# Recognition of a RidA family protein by a nanobody

The target is a RidA family protein from Rhodoligotrophos, and the binder is a nanobody (VHH). Residues are numbered sequentially along each chain.

Target sequence: MTVQRVNPPTMMKPFGSYCQATRRGNIVATAGVAAIDKDGKIVGGNDIEAQTRATLDNLRYALESVGASLADVLKVTVFITDFANYKGFNKAFDEYFANNPPARATVRADLVLKELLIEIDAIAVVA

Starting nanobody sequence: QVQLVESGGGLVQAGDSLRLSCAASGRTDGLKTMAWFRQAPGKEREFVAAILLEIDITYYADSVRGRFTISKDNAKNTVNLRMNSLKSEDTAIYYCAADDSLQPDDEELWRKDAYWGQGTQVTVSS

Computed backbone of the complex, before any changes:
Amino acid sequence: MTVQRVNPPTMMKPFGSYCQATRRGNIVATAGVAAIDKDGKIVGGNDIEAQTRATLDNLRYALESVGASLADVLKVTVFITDFANYKGFNKAFDEYFANNPPARATVRADLVLKELLIEIDAIAVVA
Amino acid sequence: QVQLVESGGGLVQAGDSLRLSCAASGRTDGLKTMAWFRQAPGKEREFVAAILLEIDITYYADSVRGRFTISKDNAKNTVNLRMNSLKSEDTAIYYCAADDSLQPDDEELWRKDAYWGQGTQVTVSS
């Protein structure tokens, strides 16, 4: 059984040896996504809610590119640069997941690009 | 707002090496990528090499891979192009470019959004 490997045109091209989404059978994984648009521009400014929304839009694009949706997400891992942003992150996250909350880990970490406040990856299973 | 100044061009013999430098000044905080392009007489400008400034990922045109090396200094305001094993077909005006996008292989973004230097001539004689 082969692995689907997809980089949708709604997202930036990867700058390394990774894909935005992979799927084998009914199991889906996404890359760590962040507030970067399809042209490779960082968006949302220094605003955790705006960056979280842009990040979760990218997560949705990655999931949809392999036939999944946010409702199929079992687990997310959230990397946030500053826990002072936790409430704002959580407020924006609820806009996408309140009705289908996934398992979640949230950790503080530096991100590779200095303007990014948050990065999220997901594991999903399609029925 | 961003000024790019190339240096290091000149006349060399086939097989020689040459090093180009590009210095960026002005409001450089938002730059994500720097690149070299070249334009031979009568030809369209073509991509040569690029580097993502924060993470040091490099890209090369097939015609120069293995011969040219792009690098940056730690300040992220200067990039160099070391050109080894030069051939007559490398003769061109070499342009430095800088951009705030992470898509170094999208020539339309480079045309639309990039800052460009004035170019430096490289001539390779046989």

The structures and binding effects described here are all computed predictions; none has been measured.

## E54A + L109P

Each step applies its substitutions to the best design so far, called the parent, which here is the starting nanobody. In this step Glu54 in CDR2 becomes alanine and Leu109 in CDR3 becomes proline. The pair is predicted to destabilize the complex, so the parent stays as it is. In the parent, Glu54 packs against target Leu113, forms a salt bridge with target Lys114 and hydrogen-bonds to that lysine's backbone, although it also lies near the like-charged target Glu115. Leu109 packs on target Asp39. The model does not place either new side chain reliably. Alanine has no charge or polar group with which to replace the glutamate's contacts, which probably contributes to the loss, but the proline's share cannot be separated.

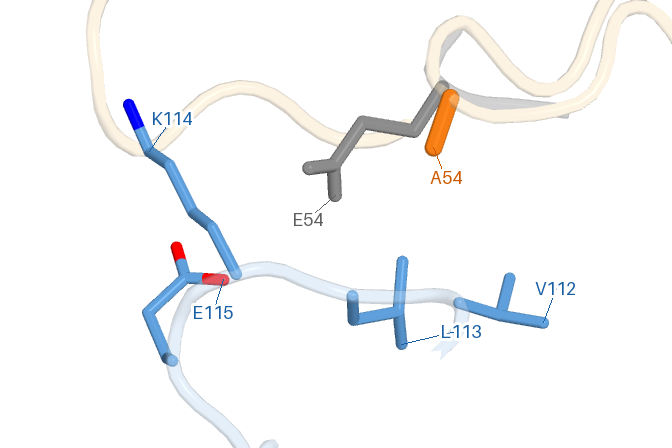
E54A in CDR2, with the old side chain in gray, the new one in orange and target residues Val112, Leu113, Lys114 and Glu115 in blue. The close-ups each come from a single predicted structure, whose polar contacts are dashed; the discussion ignores those that don't recur across predictions.

## Q103L

Gln103, in CDR3, becomes leucine. The calculation disfavors this substitution, and the parent is kept. The glutamine lies against target Met12, Lys13 and Asp39, and its side chain hydrogen-bonds to the backbone of Lys13. Leucine is similar in size but nonpolar, so it cannot make that hydrogen bond, which is a likely reason for the predicted loss. Its own position in the interface is uncertain in the model.

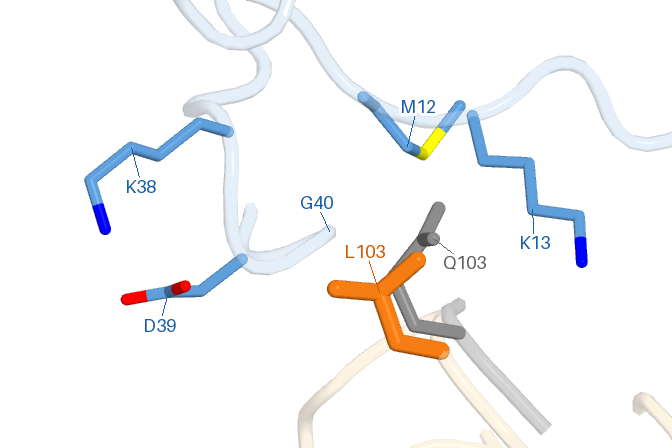
Q103L in CDR3, shown with target residues Met12, Lys13, Lys38, Asp39 and Gly40.

## Y59N

Tyr59, near the end of the CDR2 region, becomes asparagine. The change is predicted to be deleterious, and the parent again stays the same. Tyr59 makes only slight contact with target Phe15, and the asparagine is not modelled with confidence. Replacing a large aromatic side chain with a small polar one beside a phenylalanine may cost some nonpolar contact, but so marginal a contact does not fully explain the result.

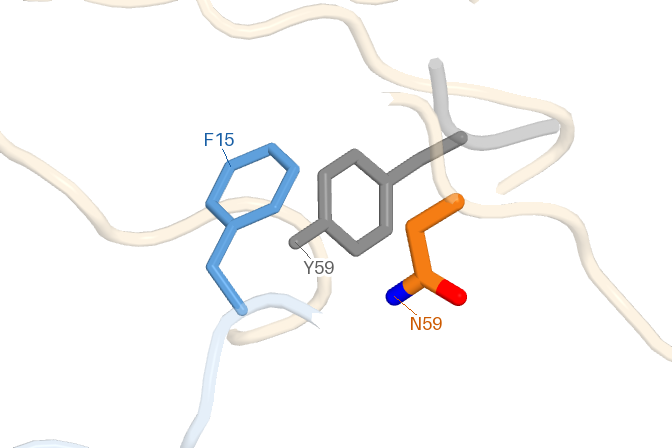
Y59N in CDR2, shown with target residue Phe15.

## L109I

Leu109 in CDR3 is substituted again, this time alone and by isoleucine. The effect is predicted to be neutral, and the parent is retained. Both leucine and isoleucine pack on target Asp39. The two side chains are equally nonpolar and nearly equal in size, so the similar outcome is unsurprising. It shows that a change of branching is tolerated here, at least in the model.

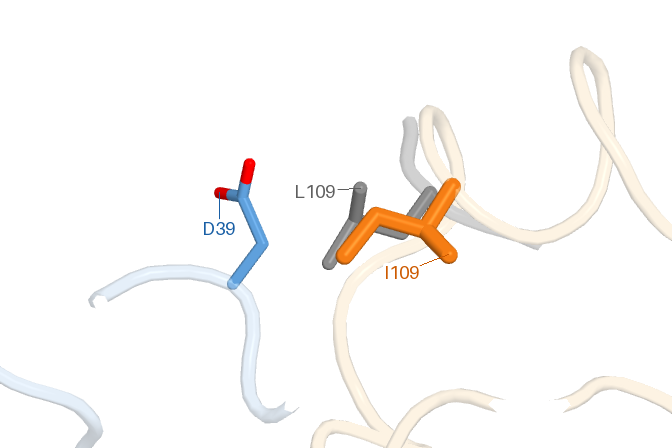
L109I in CDR3, shown with target residue Asp39.

## L52W + L109M

Leu52 in CDR2 becomes tryptophan, while Leu109 in CDR3 becomes methionine. Together they are predicted to destabilize the complex, and neither is carried forward. Leu52 packs on target Phe15 in the parent, and Leu109 on target Asp39; the model is unsure where either replacement goes. Tryptophan is much bulkier than leucine and may not fit in the same space against Phe15. That remains a guess, because the methionine changes at the same time and no step tests either substitution alone.

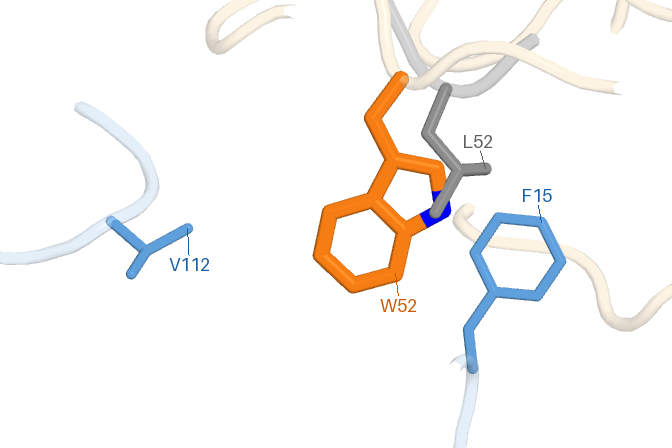
L52W in CDR2, shown with target residues Phe15 and Val112.

## L102H + Q103D

Two neighbors in CDR3 change together: Leu102 to histidine and Gln103 to aspartate. The calculation strongly disfavors the pair, a large predicted loss, and the parent is unchanged. Leu102 packs on target Ile36 and Gly40, and its backbone pairs with that of Gly40 through a hydrogen bond. Gln103 contacts Met12, Lys13 and Asp39. No dependable placement emerges for the new side chains. A likely factor is that both become more polar or charged, histidine where leucine meets nonpolar Ile36 and aspartate close to the like-charged Asp39. The pair does not show which matters more.

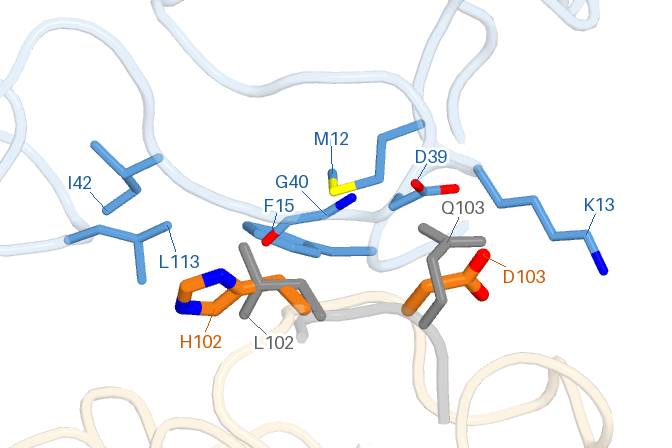
L102H and Q103D in CDR3, shown with target residues Met12, Lys13, Phe15, Asp39, Gly40, Ile42 and Leu113.

## I55F + D105N

Ile55 in CDR2 becomes phenylalanine, and Asp105 in CDR3 becomes asparagine. This combination is predicted to be neutral overall, so the parent is not replaced. Phenylalanine keeps the isoleucine's packing on target Phe15 and also reaches Val112 and Leu113. Asparagine, having no charge, loses the salt bridge that Asp105 forms with target Lys13. Elsewhere, Leu102 gains contact with Met12, while the hydrogen bonds from Glu54 and Ser101 to the target backbone disappear. Gains and losses may offset each other, but the individual effects are not resolved.

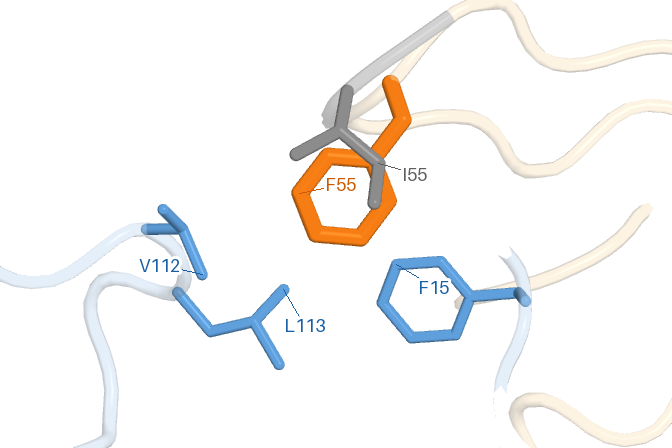
I55F in CDR2, shown with target residues Phe15, Val112 and Leu113.

## Q103Y

Gln103 in CDR3 now becomes tyrosine. The substitution is predicted to be deleterious, and the parent remains in place. Its glutamine contacts target Met12, Lys13 and Asp39 and hydrogen-bonds to the backbone of Lys13, whereas the tyrosine has no trustworthy modelled position. Tyrosine is polar at its tip but considerably larger and aromatic, so it may be too big for the space that glutamine occupies.

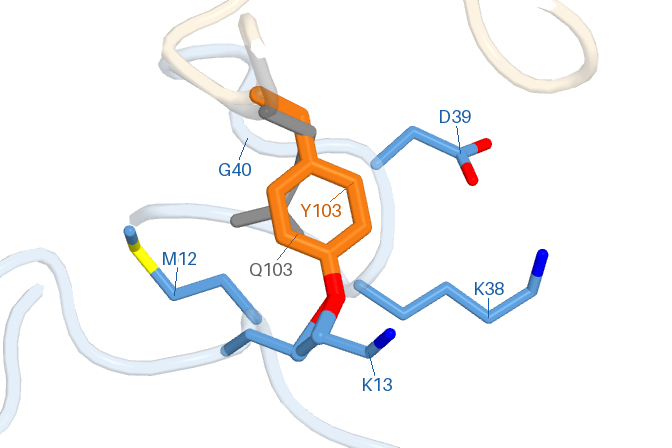
Q103Y in CDR3, shown with target residues Met12, Lys13, Lys38, Asp39 and Gly40.

## K112R

Lys112, late in CDR3, becomes arginine. The change is predicted to stabilize the complex, and the design carrying K112R becomes the new parent. The lysine makes no lasting contact with the target, but the arginine forms a salt bridge with target Asp39. Both residues are positively charged, so the gain probably comes from arginine's larger, charged end group engaging the aspartate. It does so despite lying near the like-charged target Lys41.

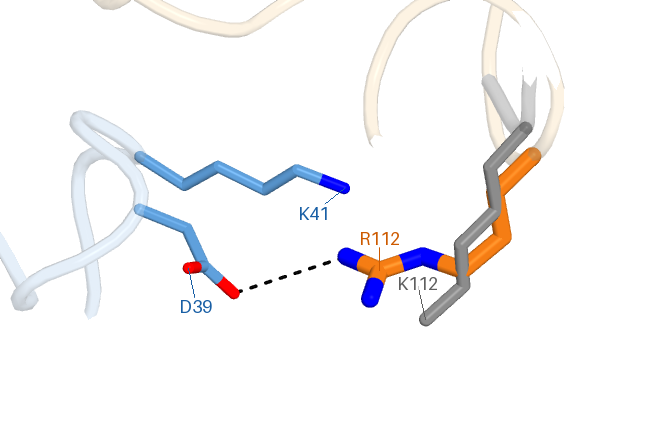
K112R in CDR3, shown with target residues Asp39 and Lys41.

## I55W

On the K112R parent, Ile55 in CDR2 becomes tryptophan. The prediction is neutral, and the parent stands. Here Ile55 packs on target Phe15 and Val112; tryptophan keeps both contacts and adds Leu113. At the same time, neighboring Glu54 loses its salt bridge with Lys114 and its hydrogen bond to that residue's backbone, though it also leaves the vicinity of like-charged Glu115. The extra nonpolar contact may be paid for by the lost polar ones.

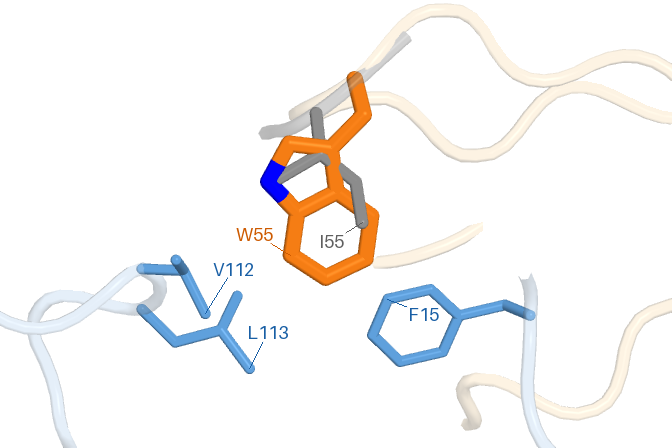
I55W in CDR2, shown with target residues Phe15, Val112 and Leu113.

## D99I

Asp99, at the start of the CDR3 region, becomes isoleucine. The calculation strongly favors this change, a large predicted gain, and D99I joins K112R in the parent. Neither aspartate nor isoleucine contacts the target steadily. Elsewhere, binder Lys32 in CDR1 now packs on target Ile42 and is no longer close to like-charged Lys114, while binder Asp106 comes near like-charged Asp39. These modest shifts do not account for so large an effect. An indirect influence through the binder itself is possible, but the contacts cannot confirm it.

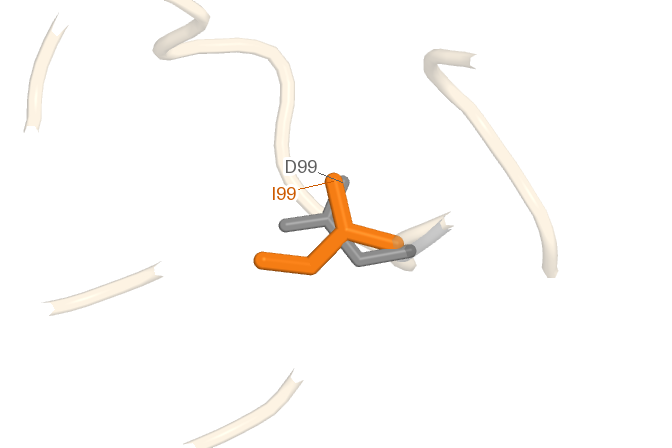
D99I in CDR3, where no target residue is close enough to be drawn.

## S101T

Ser101 in CDR3 becomes threonine, only one methyl group larger. Even so, the substitution is predicted to destabilize the complex, and the parent is kept. Serine hydrogen-bonds to the backbone of target Asp39 and packs on Lys41. Threonine packs on both residues but lacks the hydrogen bond. Nearby, Leu102 loses its contacts with Met12 and Ile36, and Lys32 loses Ile42. The added bulk may disturb this close-fitting region.

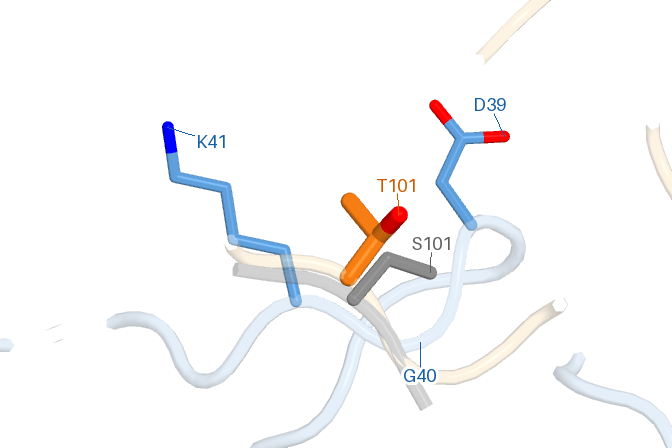
S101T in CDR3, shown with target residues Asp39, Gly40 and Lys41.

## L102S

Leu102 in CDR3 becomes serine, and the predicted effect is strongly deleterious. The parent is unchanged. Its leucine packs on target Met12, Ile36, Gly40 and Leu113. Serine retains the backbone hydrogen bond with Gly40, but its side chain contacts only Phe15. With that backbone link intact, the large loss most likely reflects the missing nonpolar bulk.

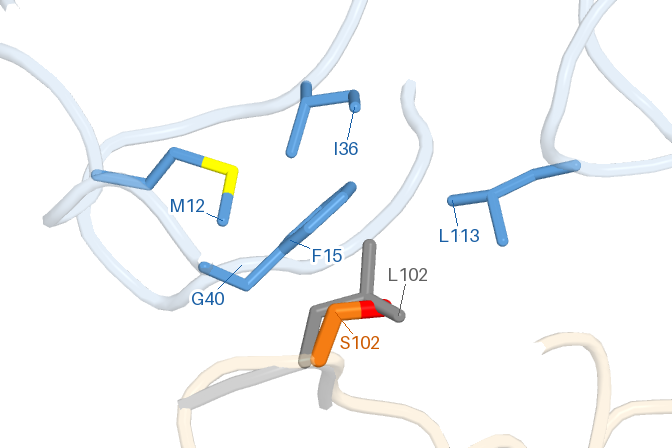
L102S in CDR3, shown with target residues Met12, Phe15, Ile36, Gly40 and Leu113.

## K32L + E54Q

Lys32 in CDR1 becomes leucine, and Glu54 in CDR2 becomes glutamine. The pair is predicted to be beneficial, and both substitutions enter the parent alongside K112R and D99I. Leucine keeps the packing on target Ile42 but gives up the lysine's salt bridge with Glu115. Glutamine keeps its contact with Leu113 and its hydrogen bond to the backbone of Lys114, and adds a hydrogen bond to Glu115. Removing the glutamate's charge beside Glu115 probably helps, but the separate contributions are unknown.

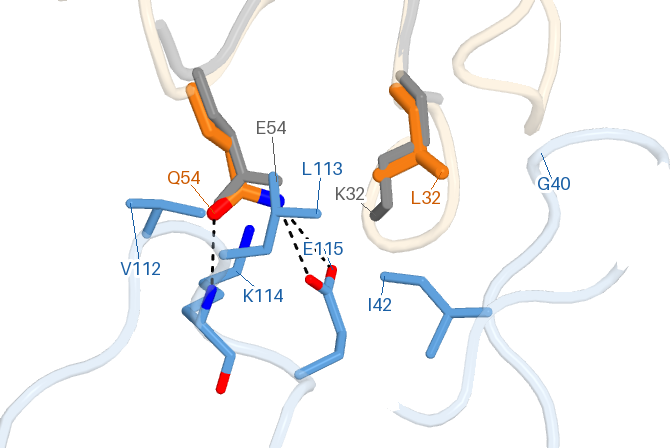
K32L in CDR1 and E54Q in CDR2, shown with target residues Gly40, Ile42, Val112, Leu113, Lys114 and Glu115.

## D29E

Asp29 in CDR1 becomes glutamate. The calculation finds the change neutral, and the parent is retained. Aspartate lies only at the edge of contact with target Glu115, and glutamate makes no steady contact at all. The charge is the same and little interaction is at stake, which fits the absence of a predicted effect.

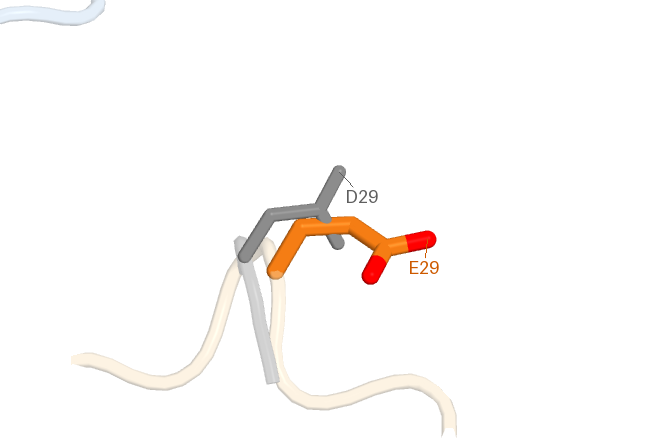
D29E in CDR1, where no target residue is close enough to be drawn.

## The final design

The best design overall carries K32L, E54Q, D99I and K112R, and is predicted to bind far better than the starting nanobody.

Final nanobody sequence: QVQLVESGGGLVQAGDSLRLSCAASGRTDGLLTMAWFRQAPGKEREFVAAILLQIDITYYADSVRGRFTISKDNAKNTVNLRMNSLKSEDTAIYYCAAIDSLQPDDEELWRRDAYWGQGTQVTVSS

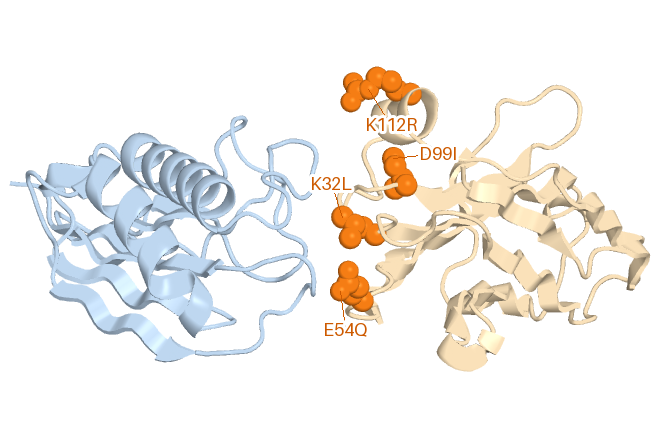
The whole final complex, with the target in pale blue, the binder in pale orange and the side chains that differ from the start as orange spheres.

## What this target wants from a binder

The predictions favor a nonpolar core with polar and charged contacts around it. Leu102 is its clearest anchor: a large nonpolar side chain is favored among target Met12, Ile36, Gly40 and Leu113, and serine there is strongly disfavored. In CDR2, Leu52, Ile55 and Ile57 all meet target Phe15. Position 55 appears to tolerate aromatic residues without clear benefit, while tryptophan at 52 is doubtful, having been tested only in a pair.

Around this core, matching polarity matters. Gln103 is best left alone, since leucine and tyrosine are both predicted to be worse, and so is Ser101, where even threonine is disfavored. Arginine at 112 suits target Asp39. Binder Asp100 and Asp113 form salt bridges with target Lys41, as Asp105 does with Lys13; the first two are untested, and the third was changed only in a pair.

Near target Lys114 and Glu115, glutamine at 54 looks suitable, together with leucine at 32 against Ile42, though their effects are not separated. Isoleucine at 99 is strongly favored for reasons the contacts leave open. Leucine or isoleucine serves at 109, and either acid at 29, while Tyr59 is better kept than replaced by asparagine. Overall, the predictions advise against polar side chains in the nonpolar core, extra bulk at tightly packed polar positions, and the loss of hydrogen bonds to the target's backbone without compensation.